# Mutating a helical minibinder against methyltransferase G

The target was ribosomal RNA small subunit methyltransferase G from Arthrobacter sp. 9V, and the starting design was a 69-residue minibinder.

Target sequence: MLAPLLEARGRVADVGSGAGLPGLVLAIARPDVEFVLIEPMERRTDWLRAEADRLGLQNVTVLRGRAEDVADEVVVDQVTARAVSALSKLIPLTVPLVRSGGQLILMKGARVDEEIEKARKVILRKRLSDVEVLELGDGGVDETTRVFRATVD

Starting design: DEDDEEYVNALAEAYARKLWAVGRALDNGEIDEDEFFAKQREQLDGFAEKMKAFRRRRRRREEEEEEND

Predicted complex (target, then binder):
Amino acid sequence: MLAPLLEARGRVADVGSGAGLPGLVLAIARPDVEFVLIEPMERRTDWLRAEADRLGLQNVTVLRGRAEDVADEVVVDQVTARAVSALSKLIPLTVPLVRSGGQLILMKGARVDEEIEKARKVILRKRLSDVEVLELGDGGVDETTRVFRATVD
Amino acid sequence: DEDDEEYVNALAEAYARKLWAVGRALDNGEIDEDEFFAKQREQLDGFAEKMKAFRRRRRRREEEEEEND
Repeated sequence: MLAPLLEARGRVADVGSGAGLPGLVLAIARPDVEFVLIEPMERRTDWLRAEADRLGLQNVTVLRGRAEDVADEVVVDQVTARAVSALSKLIPLTVPLVRSGGQLILMKGARVDEEIEKARKVILRKRLSDVEVLELGDGGVDETTRVFRATVD
Repeated sequence: DEDDEEYVNALAEAYARKLWAVGRALDNGEIDEDEFFAKQREQLDGFAEKMKAFRRRRRRREEEEEEND
């Protein structure tokens, strides 16, 4: 899981957090980390707020909007996102949220190497460094066992 | 300490898989949003309860170690 990759007492933006994944799961697992859950759909943000309140989570803020529209309001140490879009789309949306030296931590599946190849120009244009693929869990049939991680310059 | 991290990671992964399965059911039209939210709540409750129990056990273990020091 992603929880060990998060900076102690850091701040994380979870983009597209509408299913509670990974954001609420991480918030429960890492109470020392502050989470900003970014989700454009009102019903989903209402639900996320209600769940955070009901669970007594003190480390969750929900921000309604698209990532590109709220980037001026939020600067974080790391961004997480579940792989709902190709890396070539996710990278431009997430980089502006992250401080210099911070990280993108994007949950991908078995095709992450192909996606990196397709995103090569975007990776260079956004000046991402320390690009790596991490394998989490037992490496089984779970499509989310692979994580794209990169440092924002 | 590493055993604690392995436990938490395994627990979080198990619940993440449960949340994913429900998300897929919504995407496939097998359930509606009301069912989706209810199922997600149940799974988050389960995870949160297990994490509370884990932290309670860890706290007691740490207190016992301090008394022995």

All structures and binding outcomes here were computed, not measured.

The design lay against the target with two helices. On helix 1, N9 and A12 met the target's N-terminal end, while W20 rested on target L21, R82 and T144. Helix 2 supplied most of the contacts. Its E33 and D34 paired with target arginines, F37 and Q40 packed against target W47, and R41 and D45 faced target E51 and R54. Further along, binder L44, F47, A48 and M51 covered a nonpolar patch around target L24, V25, I28 and A29.

Each round mutated the template, meaning the best design up to that point, and was compared with it.

## Round 1: E33N/F37H

In simulations of the complex, the E33N/F37H variant was predicted to bind less favorably than the template. Binder E33 had formed salt bridges with target R43 and R44, and F37 had packed against both arginines and W47. N33 and H37 each hydrogen-bonded to R44, and H37 still touched W47. Either the lost charge or the smaller, more polar ring could have been responsible.

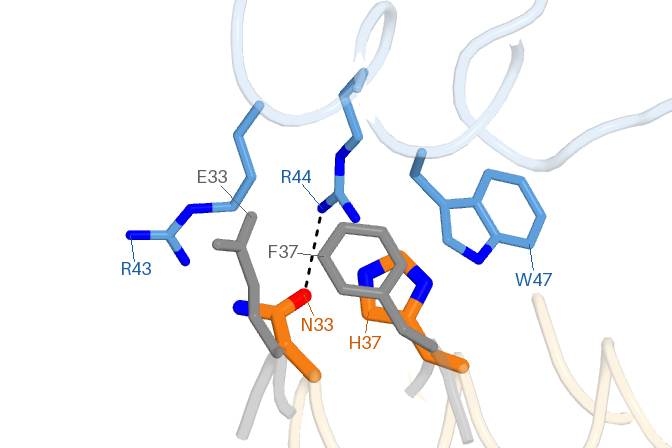
F37H and E33N beside target R43, R44 and W47, with old side chains in gray, new ones in orange and target residues in blue. The close-ups each come from a single predicted structure, whose polar contacts are dashed; the text counts only contacts that most of the models share.

## Round 2: R41W

The R41W variant showed reduced predicted binding. Binder R41 had made a salt bridge with target E51 while lying close to the like-charged R54. Tryptophan packed on both, and its backbone hydrogen-bonded to R54. Relieving the repulsion apparently did not make up for putting a bulky ring, with no salt bridge, between two charged residues.

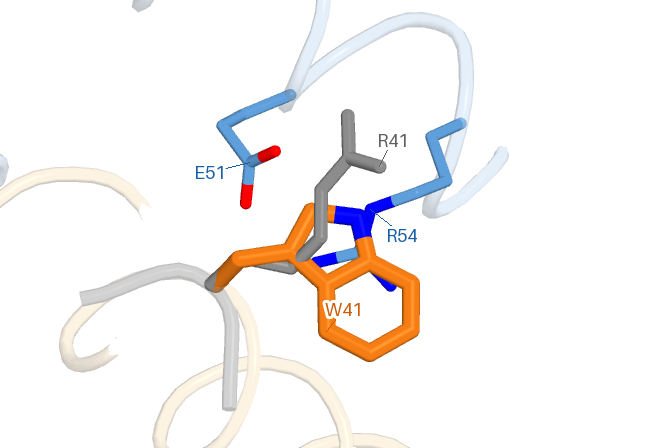
R41W with target E51 and R54.

## Round 3: W20M

W20M left predicted binding flat, and the template was unchanged. Methionine kept the contact with target L21 but gave up those with R82 and T144, suggesting that the wider reach of the indole contributed little.

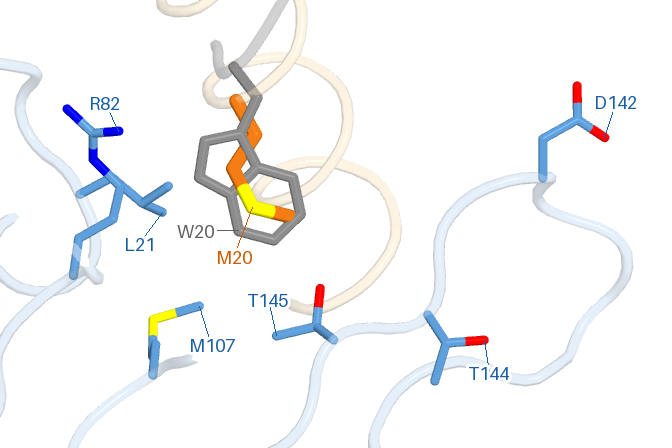
W20M among target L21, R82, M107 and T144.

## Round 4: R41S

The R41S variant was predicted to bind the target better. Serine replaced the salt bridge with hydrogen bonds to target W47 and E51, and its backbone bonded to R54. On helix 1, binder N9 gained contact with target M1, and binder L19 with target G20. A small hydroxyl side chain probably suited this spot because it found polar partners without crowding or repelling R54. R41S was carried forward into the template.

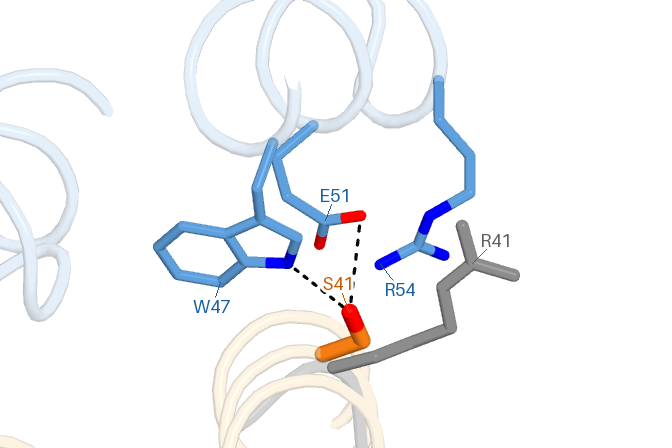
R41S with target W47, E51 and R54.

## Round 5: L26T

In the modelled complex, L26T bound as favorably as the template and was not adopted. Both leucine and threonine only grazed target R44, so this helix 1 position seemed to have little at stake.

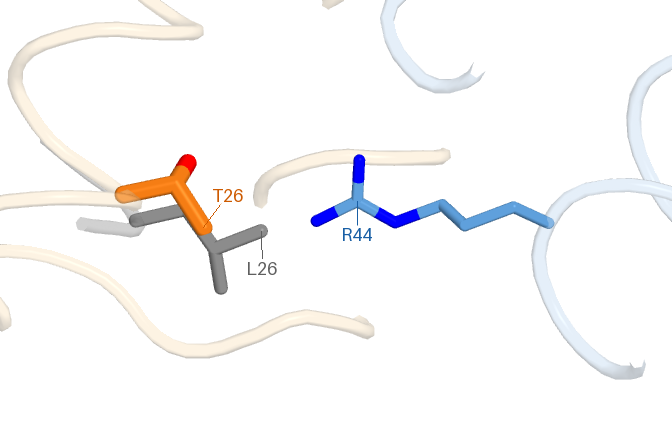
L26T near target R44.

## Round 6: D34I

The D34I variant showed unchanged predicted binding and was not kept. Binder D34 lost its salt bridge to target R43, and isoleucine made no lasting contact. The ion pair appeared dispensable, perhaps because neighboring E33 also served that arginine.

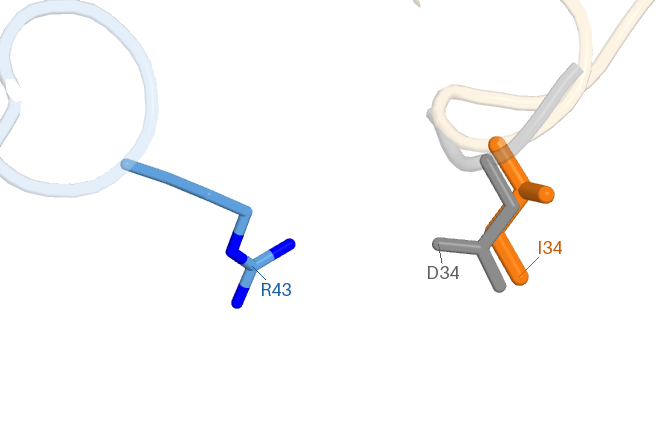
D34I near target R43.

## Round 7: L19I/F37W

L19I/F37W sent predicted binding sharply down. On helix 1, residue 19 moved its contact from target G20 to L21. On helix 2, W37 kept target R44 and W47 but exchanged R43 for A19. Nearby, binder E33 lost its salt bridge to R44, and Q40 lost its hydrogen bond to the target A19 backbone. The larger ring may have displaced its neighbors, or the β-branched isoleucine may have fitted the target loop poorly.

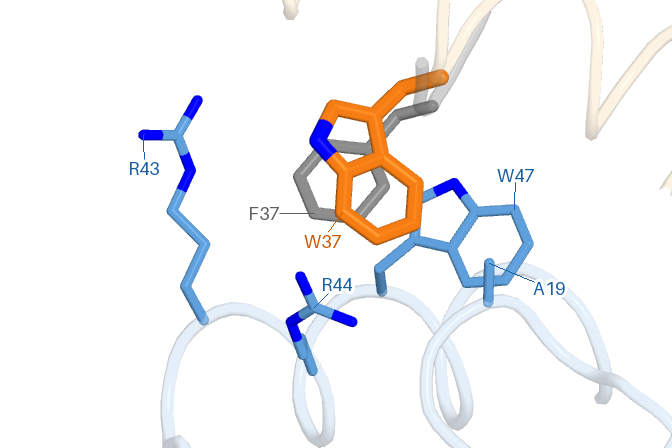
F37W with target A19, R43, R44 and W47.

## Round 8: F37E/L44M

The F37E/L44M variant was predicted to bind worse. Binder E37 gained a salt bridge to target R43 and still touched W47, but offered no aromatic face. Binder M44 kept target L24 and reached G20 and V25 in place of W47. Both changes plausibly thinned the nonpolar cover on that tryptophan, though their effects could not be separated.

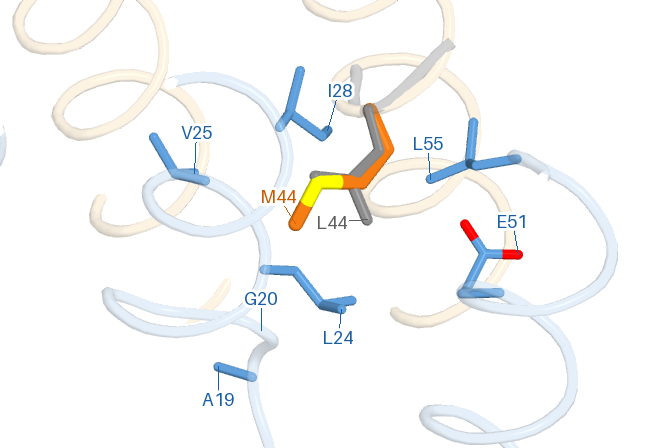
L44M among target G20, L24, V25 and I28.

## Round 9: S41E

In simulations, S41E was predicted to bind less favorably than the template. Glutamate formed a salt bridge with target R54, but lost the serine's hydrogen bonds and sat close to the like-charged E51. This mirrored the original arginine: with opposite charges side by side on the target, a long charged residue probably could not attract one without repelling the other.

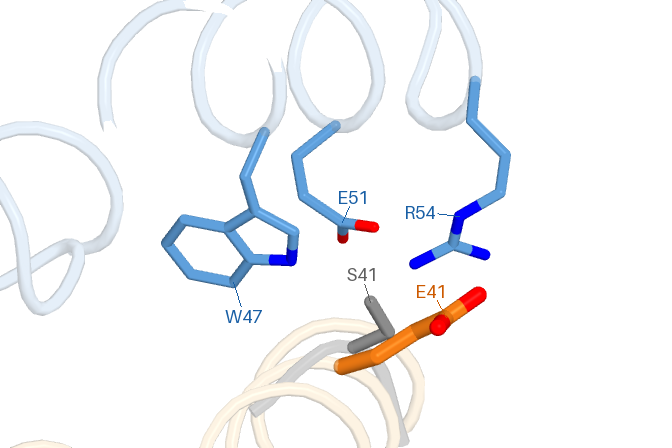
S41E with target W47, E51 and R54.

## Round 10: S41G/R55K

The S41G/R55K variant showed weaker computed binding. Binder G41 retained only the backbone bond to target R54. Near the far end of helix 2, R55 had hydrogen-bonded to the backbone of target I28 and A29 and packed on P31, whereas lysine merely brushed P31. Both positions lost hydrogen bonds, and glycine may also have destabilized the helix, so neither mutation could be singled out.

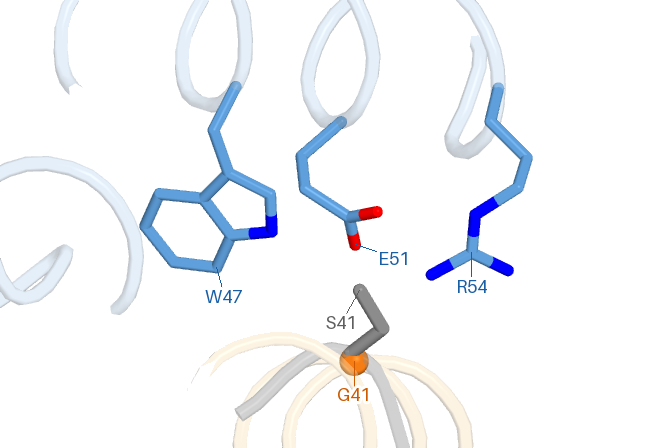
S41G with target W47, E51 and R54.

## Round 11: E33N

With E33N alone, predicted binding stayed flat and the template stood. Both salt bridges, to target R43 and R44, disappeared, leaving only a faint contact with R43. This pointed toward F37H as the costlier mutation in round 1, although the template had since changed at position 41.

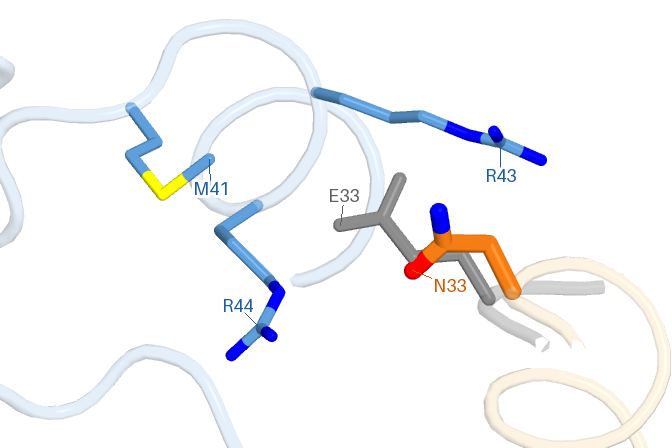
E33N near target R43 and R44.

## Round 12: W20M/Q40L

The W20M/Q40L variant was expected to bind about as well as the template and was not adopted. Binder M20 touched target L21 and R82, as the tryptophan had. L40 could not hydrogen-bond to the target A19 backbone, but packed against A19 and W47. Nonpolar contact may have compensated for the missing bond.

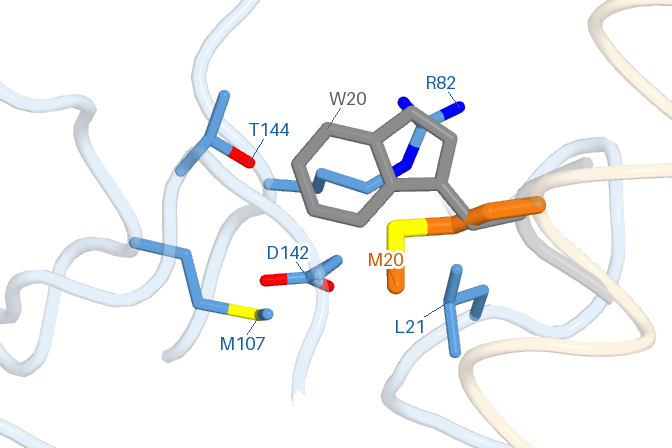
W20M among target L21, R82, M107 and T144.

## Round 13: E13A

In the modelled complex, E13A bound as favorably as the template and was set aside. Binder E13 had hydrogen-bonded to the backbone of target G137, while alanine just grazed M1. That bond had appeared after unrelated mutations in earlier rounds and was probably incidental.

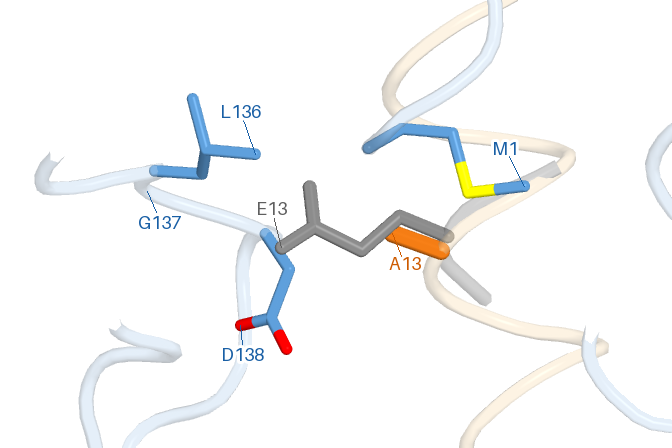
E13A near target M1, L136, G137 and D138.

## Round 14: L19D

The L19D variant showed greatly reduced predicted binding. Binder L19 had packed on target G20, while aspartate lay against L21 with no charged partner. Binder W20 also lost target L21, and F36 lost target R44. Placing a carboxylate against this nonpolar loop likely carried a heavy desolvation cost. Here a position with little visible contact proved highly sensitive.

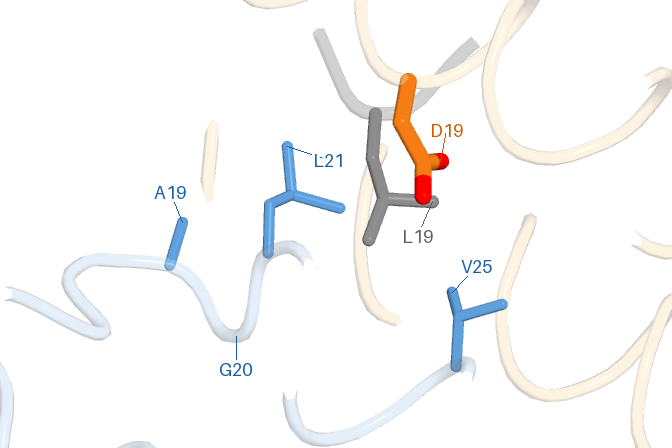
L19D with target A19, G20, L21 and V25.

## Round 15: A12V/G23L

A12V/G23L moved predicted binding up. Binder G23 had made no steady contact, but leucine reached target A19 and R82, and binder L19 gained contact with target L21. V12 gave up the alanine's contact with target M1 and only skimmed V25 and A29. Filling the space at position 23 with a helix-friendly nonpolar residue was the likelier explanation, but neither mutation was tested alone. Both entered the template.

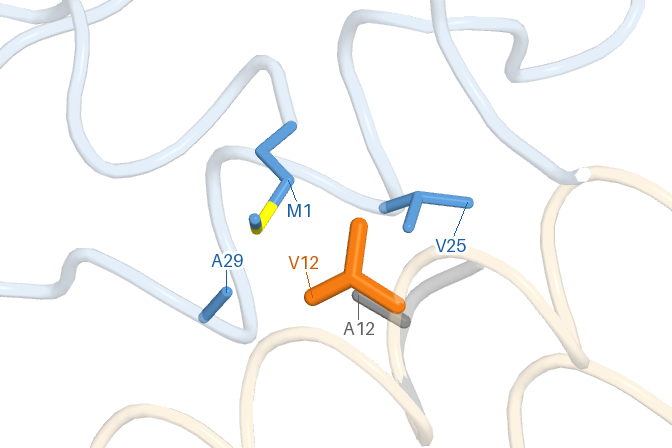
A12V near target M1, V25 and A29.

## Round 16: L19Y/F36N

The L19Y/F36N variant was predicted to bind far worse. Binder Y19 kept target L21 and added V25. Binder F36 had packed on target A19 and R44, whereas asparagine hardly reached A19. The salt bridge from E33 to target R43 and the bond from Q40 to the target A19 backbone also vanished. Tyrosine may have been too large, the loss of phenylalanine may have left a gap, or both.

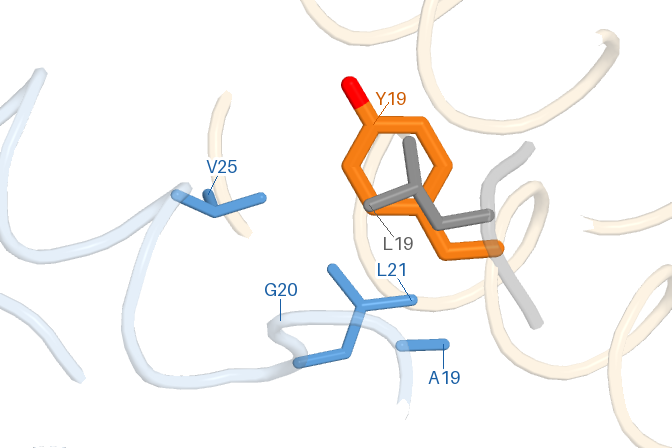
L19Y with target A19, G20, L21 and V25.

## Round 17: Q40V/S41Y

In simulations, Q40V/S41Y was predicted to bind much less favorably than the template. Binder V40 still touched target W47 but lost the bond to A19. Y41 packed on target R54 and made none of the serine's hydrogen bonds. Binder F36 and F37 both lost target R44, and L23 lost target A19. A bulky ring at 41 may have shifted helix 2, consistent with round 2, though the short, β-branched valine could also have contributed.

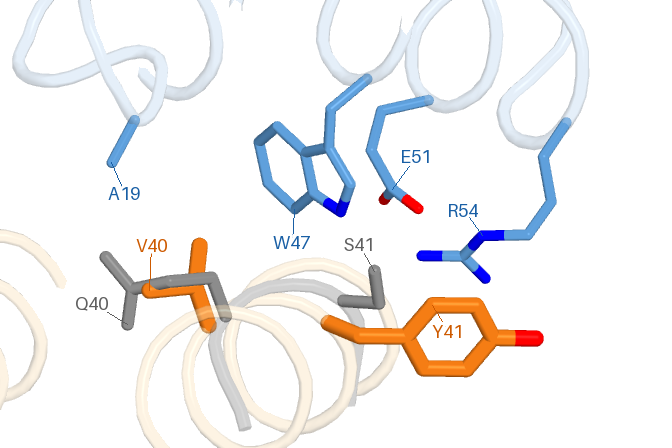
S41Y and Q40V with target A19, W47, E51 and R54.

## The final design

The best design was A12V/G23L/R41S. It was predicted to bind far better than the starting design, with a confidently modelled interface.

Final sequence: DEDDEEYVNALVEAYARKLWAVLRALDNGEIDEDEFFAKQSEQLDGFAEKMKAFRRRRRRREEEEEEND

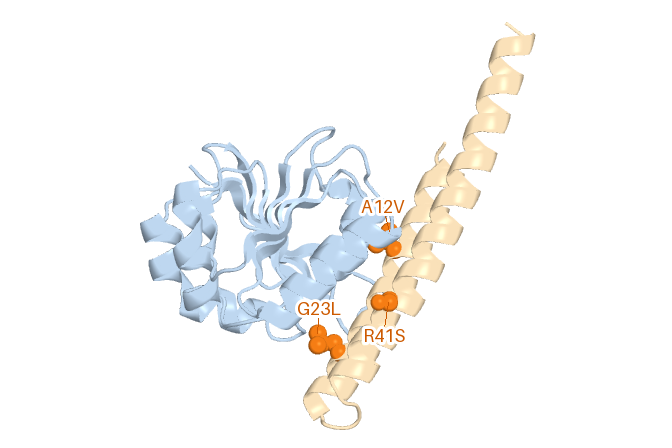
The whole final complex, with the target in pale blue, the binder in pale orange and the side chains that differ from the start as orange spheres.

## What this target wants from a binder

The predictions favored nonpolar cover over the target's A19–L21 loop and W47. The best design supplied it with leucines at binder positions 19, 23 and 44 and phenylalanines at 36 and 37. Every variant that replaced L19 or F37 fared worse, although only L19D was tested alone. Binder F47, A48 and M51 covered the patch around target I28 but were never varied. R55 bonded to the backbone beside that patch, and its only replacement came in a double mutant with weaker predicted binding.

At binder position 41, facing target W47, E51 and R54, the predictions favored a small, neutral hydrogen-bonding side chain, with serine the best tried. Position 40 accepted glutamine or, alongside W20M, leucine. Binder positions 13, 20, 26, 33 and 34 each tolerated a substitution, even where it removed a salt bridge or hydrogen bond.

The features to avoid, by these predictions, were a carboxylate at 19, charge or aromatic bulk at 41, and probably polar replacements for the phenylalanines at 36 and 37.